Reading a binder interface on a YybH family protein

The surface to be covered here belongs to a YybH family protein from Noviherbaspirillum. It combines a greasy loop, rich in valine, proline, methionine and leucine, with neighbouring helices that offer a phenylalanine, small residues and an arginine. A second arginine sits on a nearby strand. A binder must therefore satisfy both oil and positive charge. The structures and the binding changes alike are computed, by a model that judges predicted interfaces; nothing here is measured.

Target sequence: MFNKIILSSAFLALSGCASIEMSDAGVRQGMSAFQEAFNRQDSPSLAMVYAEDARLMPSNVPMLAGRAGIQSFWQARFNQGLSHIEKTPIEIQMLGLTAIEMSRYVVTVGERKVQGKDILVWRQGTDGKWRIVADIWNNDHPL
Starting binder, a minibinder of 74 residues: MQVIIEFKDEEDILEALRDAFDNLDDDEDYIEVYIVDEKGNAFYHVVDLADVDGSEDEIRELAAEYYREALKYR

In the starting design, strands 2 and 3 of the binder do most of the work. On strand 2, Y30 hydrogen-bonds to target Q80, E32 forms a salt bridge with target R77, Y34 packs against target V61, P62 and L64, and V36 rests on P62. On strand 3, N41 hydrogen-bonds to target R55 and packs on A65, and F43 also meets A65. A42 lies on P62 while its backbone hydrogen-bonds with the backbone of M63 and A65. Y44 reaches L64, G69, S72, F73 and A76. From strand 1, I4 adds a contact with P62. This design is the first parent.

The first variant is Y34Q+N41D. Y34 covers V61, P62 and L64, while N41 holds R55 and touches A65. The variant is expected to be a far weaker binder, so the parent stays. The model cannot place it with confidence, so its new contacts are unknown. A likely reason is that polar glutamine replaces an aromatic ring over a greasy loop, though the pair does not separate the two swaps.

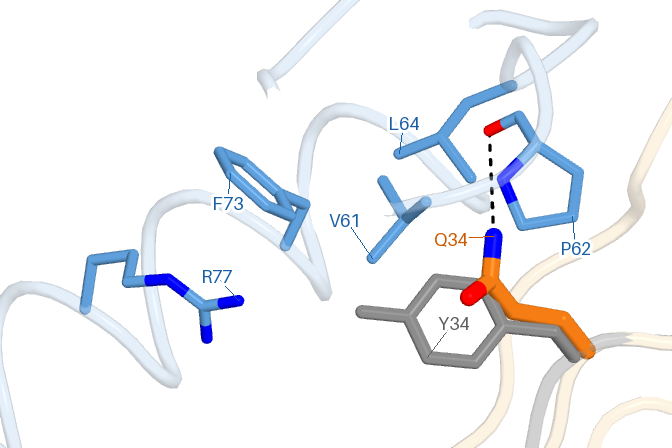
Y34Q, with the old side chain in gray, the new one in orange and target residues V61, P62, L64, F73 and R77 in blue. Dashes in these pictures mark polar contacts in a single prediction; only those that persist from model to model count as bonds in the text.

Next comes Q2R+Y30H, at the edge of the interface. Q2 only grazes V61 and R77; Y30 hydrogen-bonds to Q80. The modelled interface is about as good as before, and the parent is kept. R2 now hydrogen-bonds to the backbone of target N60 and packs on V61, but its positive charge lies close to that of R77. H30 merely brushes Q80. Gains and losses may roughly cancel.

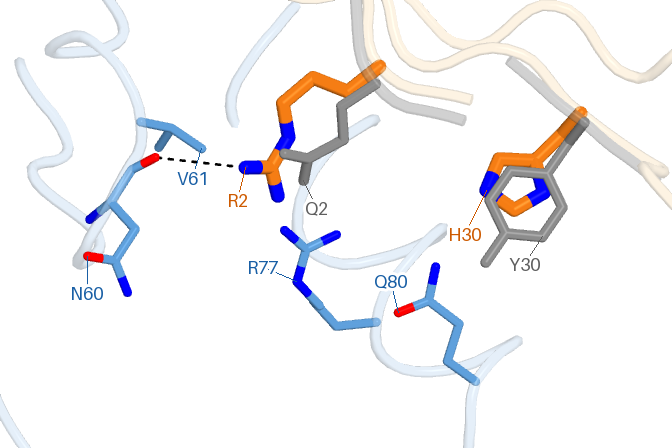
Q2R and Y30H beside target residues N60, V61, R77 and Q80.

I4L+N41Y changes one residue that packs on P62 and another that hydrogen-bonds to R55 and packs on A65. This variant is predicted to bind worse, and the parent stands. No trustworthy placement emerges for either new side chain. Tyrosine is much bulkier than asparagine and may fit poorly beside R55 and A65, but I4L could share the blame.

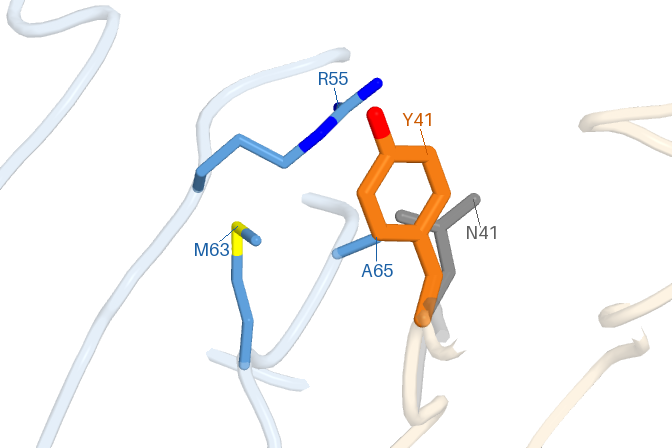
N41Y near target residues R55, M63 and A65.

With Q2E+Y30L, the swaps return to the edge: Q2 has its slight contacts with V61 and R77, and Y30 its hydrogen bond to Q80. Predicted binding hardly moves, and the parent is unchanged. E2 still grazes V61, while L30 has no lasting contact with the target. The hydrogen bond to Q80 is perhaps worth little, since its loss comes at no clear cost in this pair.

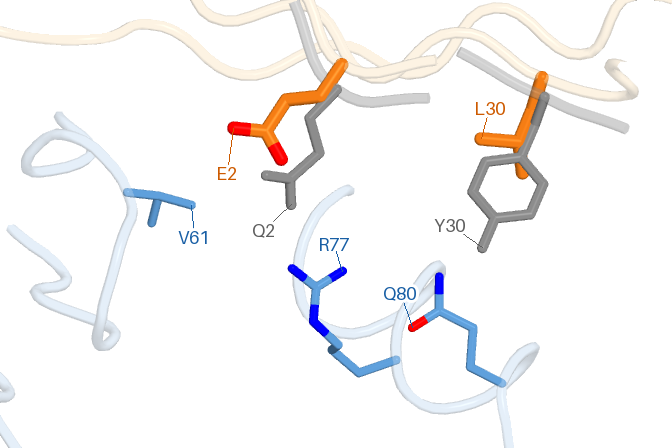
Q2E and Y30L beside target residues V61, R77 and Q80.

Y34F+A42F keeps a ring at 34, where tyrosine packs on V61, P62 and L64, and puts a large one at 42, where alanine lies on P62 and its backbone pairs with M63 and A65. The modelled interface deteriorates severely, so the parent remains. The pose is too uncertain to read contacts from. Phenylalanine is far larger than alanine and may not fit against the loop; what Y34F contributes is unresolved.

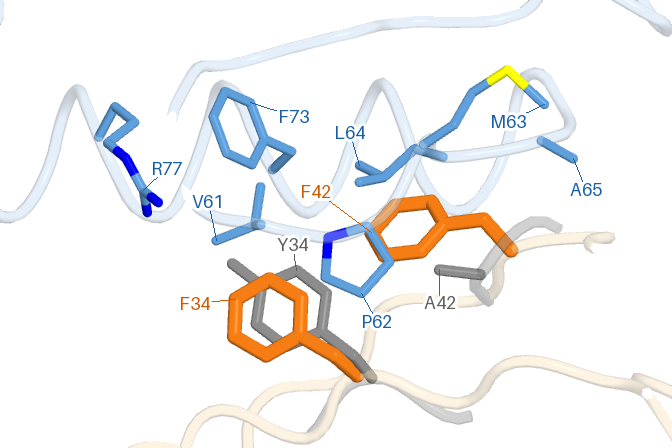
A42F and Y34F, laid onto the earlier design's pose, with target residues V61, P62, M63, L64, A65, F73 and R77.

N41T+Y44A trims strand 3. N41 bonds to R55 and packs on A65; Y44 spans L64, G69, S72, F73 and A76. Much weaker binding is expected, and the parent holds. The new side chains have no reliable placement. Alanine is too small to replace the broad contact of tyrosine, which probably hurts, although N41T is changed at the same time.

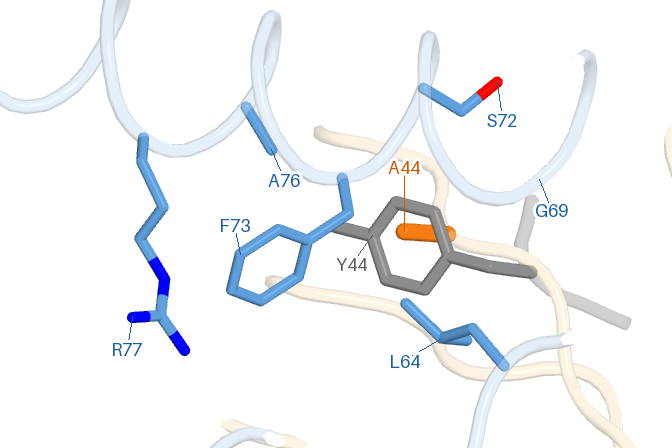
Y44A near target residues L64, G69, S72, F73, A76 and R77.

V36Y+A42R alters two neighbours of P62: V36 packs on it, and so does A42, whose backbone also pairs with M63 and A65. The variant is predicted to bind far worse and is set aside. Its contacts cannot be read with confidence. Both replacements are much larger than the originals, so crowding at the loop is a plausible cause, but the share of each is unknown.

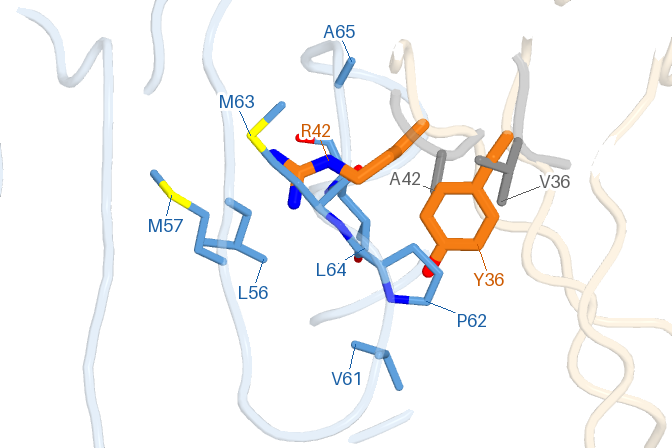
A42R and V36Y, laid onto the earlier design's pose, with target residues L56, M57, V61, P62, M63, L64 and A65.

In N41Y+A42M, both adjacent residues grow. N41 serves R55 and A65, and A42 serves P62, M63 and A65. Here too the modelled interface worsens greatly, leaving the parent in place. Neither new residue is placed convincingly. Even flexible, greasy methionine does not rescue the pair, which suggests that size matters at 42 more than oiliness does.

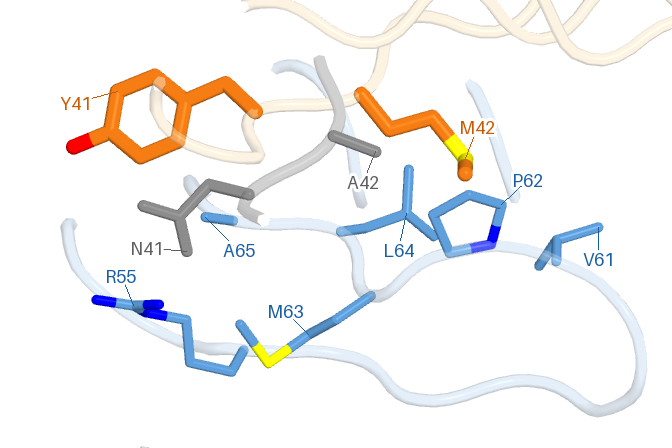
A42M and N41Y near target residues R55, V61, P62, M63, L64 and A65.

D12T+N41D pairs a helix residue that has no lasting target contact with the asparagine that hydrogen-bonds to R55 and packs on A65. This variant is expected to be a stronger binder and becomes the parent. D41 forms a salt bridge with R55 and still packs on A65, while T12 stays clear of the target. Opposite charges offer a simple reason, though D12T may also contribute. The result also casts suspicion on Y34Q as the costly half of the very first pair.

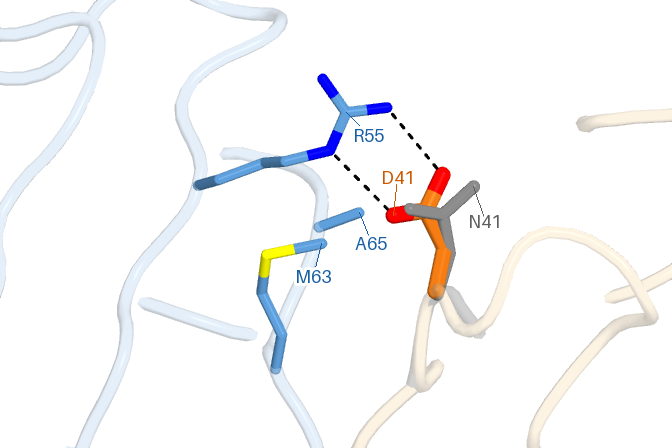
N41D near target residues R55, M63 and A65.

V36R+A42F works on the new parent, again where V36 and A42 pack on P62 and the backbone of A42 pairs with M63 and A65. Predicted binding falls steeply, and the parent stays. The pose is not dependable. Arginine brings charge to a greasy contact and phenylalanine brings bulk to a small one; either could do harm.

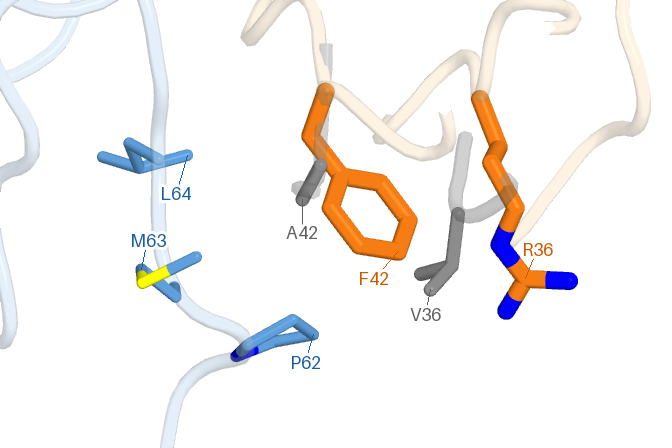
A42F and V36R near target residues P62, M63 and L64.

D41F+Y44V removes the partner of R55, which also packs on A65, and shortens Y44, which in this parent packs on L64, G69, S72 and F73. A far weaker binder is expected; the parent is retained. No new contacts can be assigned safely. Phenylalanine cannot supply the negative charge that faced R55, and valine is smaller than tyrosine, so both losses may count.

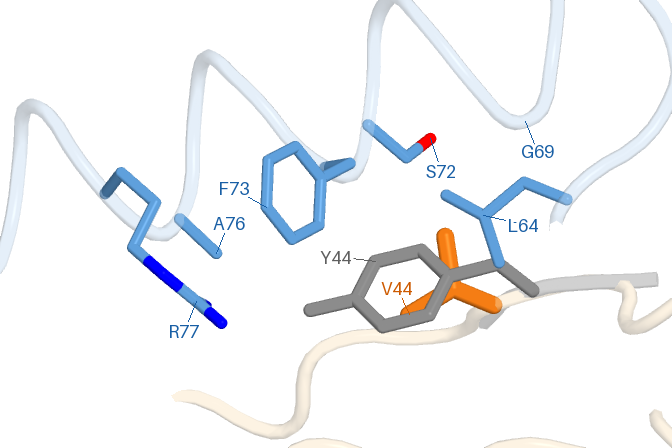
Y44V near target residues L64, G69, S72, F73, A76 and R77.

F7L+Y30L joins a loop residue without steady target contact to Y30, which in the current parent only grazes N79 and Q80. The modelled interface improves, and this variant is the new parent. L7 still makes no lasting contact, and L30 just brushes Q80. The contacts do not explain the gain, and the pair leaves its source open.

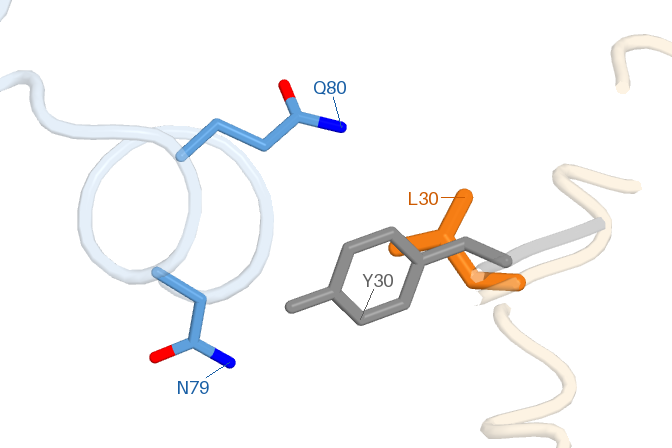
Y30L near target residues N79 and Q80.

D41N+Y44F makes two small changes: D41 has its salt bridge with R55 and its contact with A65, and Y44 packs on L64, G69, S72 and F73. The predicted loss is large, and the parent stays. N41 hydrogen-bonds to R55 and keeps A65, while F44 keeps all four neighbours. The asparagine gives up a charge and the phenylalanine a hydroxyl; the packing contacts alone do not account for so big a drop.

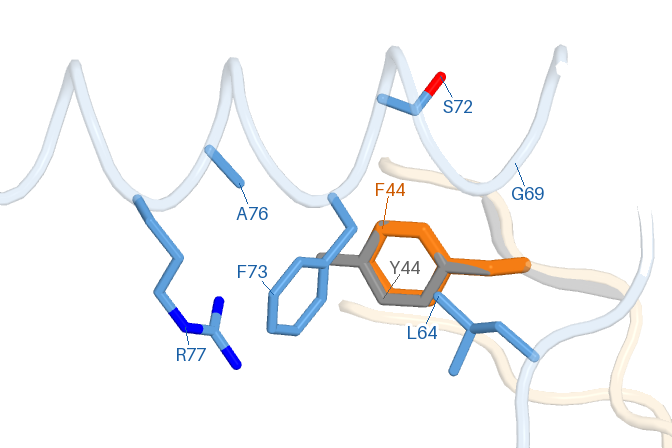
Y44F near target residues L64, G69, S72, F73, A76 and R77.

L30Y+D41N restores two earlier residues, replacing a leucine that brushes Q80 and the aspartate that bridges to R55 and packs on A65. The variant is predicted to bind worse, so the parent is kept. Y30 grazes N79 and Q80, and N41 is back to a hydrogen bond with R55 plus the A65 contact. Losing the negative charge opposite R55 is a reasonable explanation, with L30Y a possible partner in it.

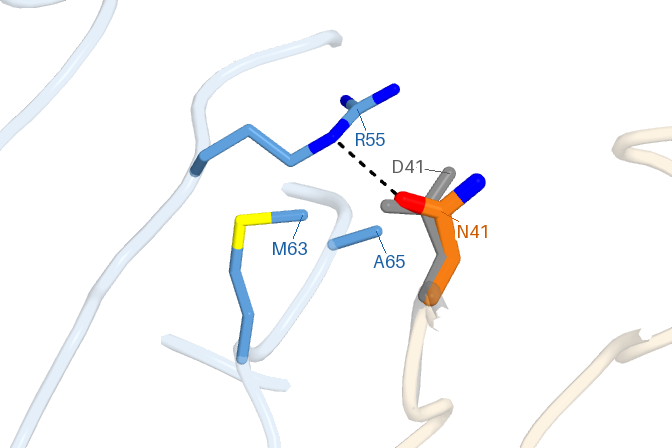
D41N near target residues R55, M63 and A65.

E32D+V46A shortens two side chains: E32 forms the salt bridge with R77, and V46 lightly touches S72 and A76. Stronger binding is expected, and this variant becomes the parent. D32 keeps the salt bridge, A46 keeps its light touches, and the unchanged L30 now packs on A76. The smaller side chains may let the strand settle closer to the helix, but the two swaps are not separated.

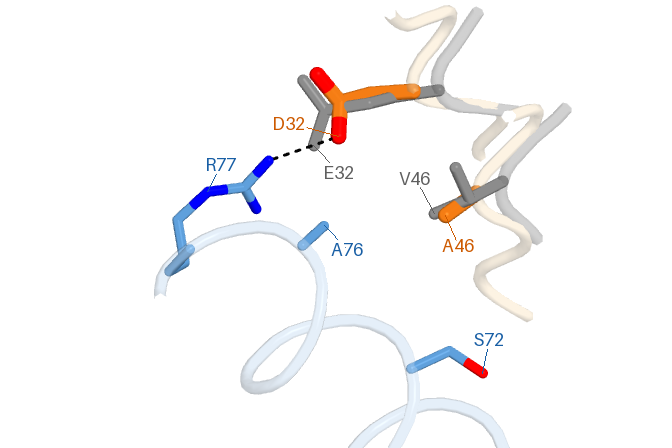
E32D and V46A near target residues S72, A76 and R77.

A42I+Y44F returns to the center of strand 3, where A42 lies on P62 with its backbone paired to M63 and A65, and Y44 packs on L64, G69, S72 and F73. The modelled interface deteriorates greatly, and the parent remains. The placement is unreliable. Isoleucine's extra bulk may be hard to fit at 42, while Y44F removes a hydroxyl once more.

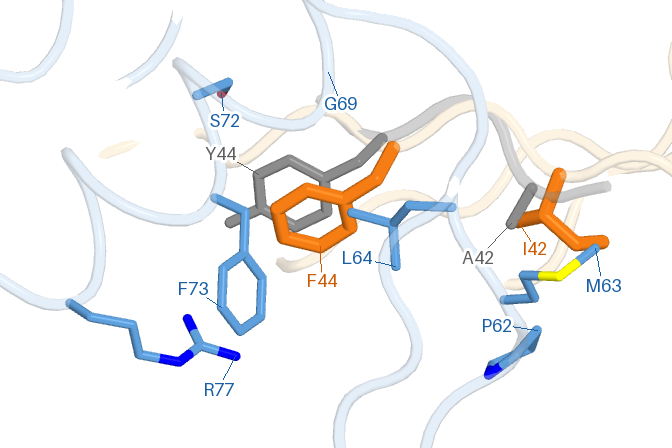
Y44F and A42I near target residues P62, M63, L64, G69, S72, F73 and R77.

D32E+Y44F lengthens the acid that bridges to R77 and again strips the hydroxyl from Y44, with its neighbours L64, G69, S72 and F73. This variant is expected to bind far less well, so the parent stands. E32 retains the salt bridge and F44 retains its packing, but L30 loses its contact with A76. That lost contact may be part of the cost; the rest is not visible in the contacts.

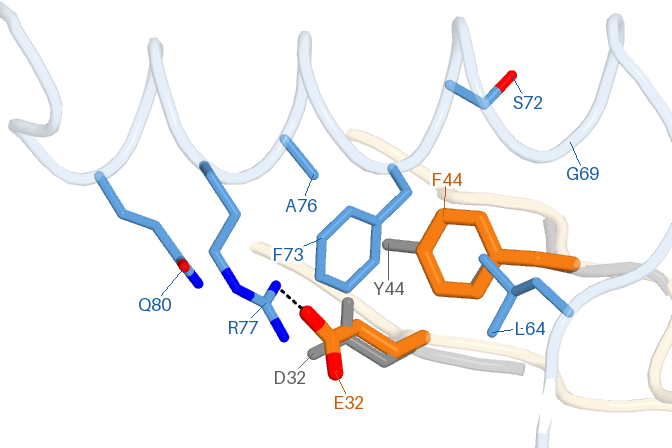
Y44F and D32E near target residues L64, G69, S72, F73, A76, R77 and Q80.

The best design overall is thus the parent that came from E32D+V46A. It carries D12T, N41D, F7L, Y30L, E32D and V46A, and is predicted to bind far better than the starting design.

Best design: MQVIIELKDEETILEALRDAFDNLDDDEDLIDVYIVDEKGDAFYHAVDLADVDGSEDEIRELAAEYYREALKYR

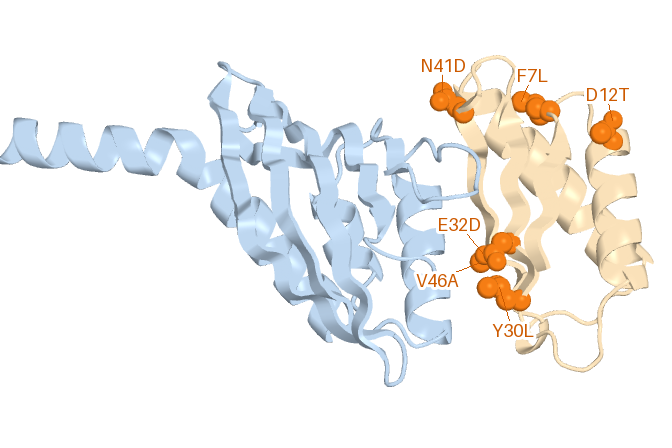
The whole complex, with the target in pale blue, the binder in pale orange and the side chains that differ from the start as orange spheres.

What does this target want? The predictions favor a negative side chain at each arginine: aspartate at 41 for R55, and an acid at 32 for R77, with aspartate possibly better than glutamate. They favor tyrosine at 44, over L64, G69, S72 and F73. Alanine, valine and phenylalanine there all appear in heavily losing pairs, and phenylalanine does so with three different partners, which hints that the hydroxyl matters even though no contact shows why. At 42 they favor a small alanine beside P62, M63 and A65, since every larger residue tried there belongs to a variant with a large predicted loss. At 34 and 36, tyrosine and valine suit the greasy loop and are best left alone, although no swap at either was tested by itself. Position 30, near the edge, is more tolerant, and leucine serves well there once it packs on A76. The things to avoid are bulk at 42, a lost charge at 41 and a trimmed Y44. One untested point remains: binder K39 lies close to R55, where like charges may repel.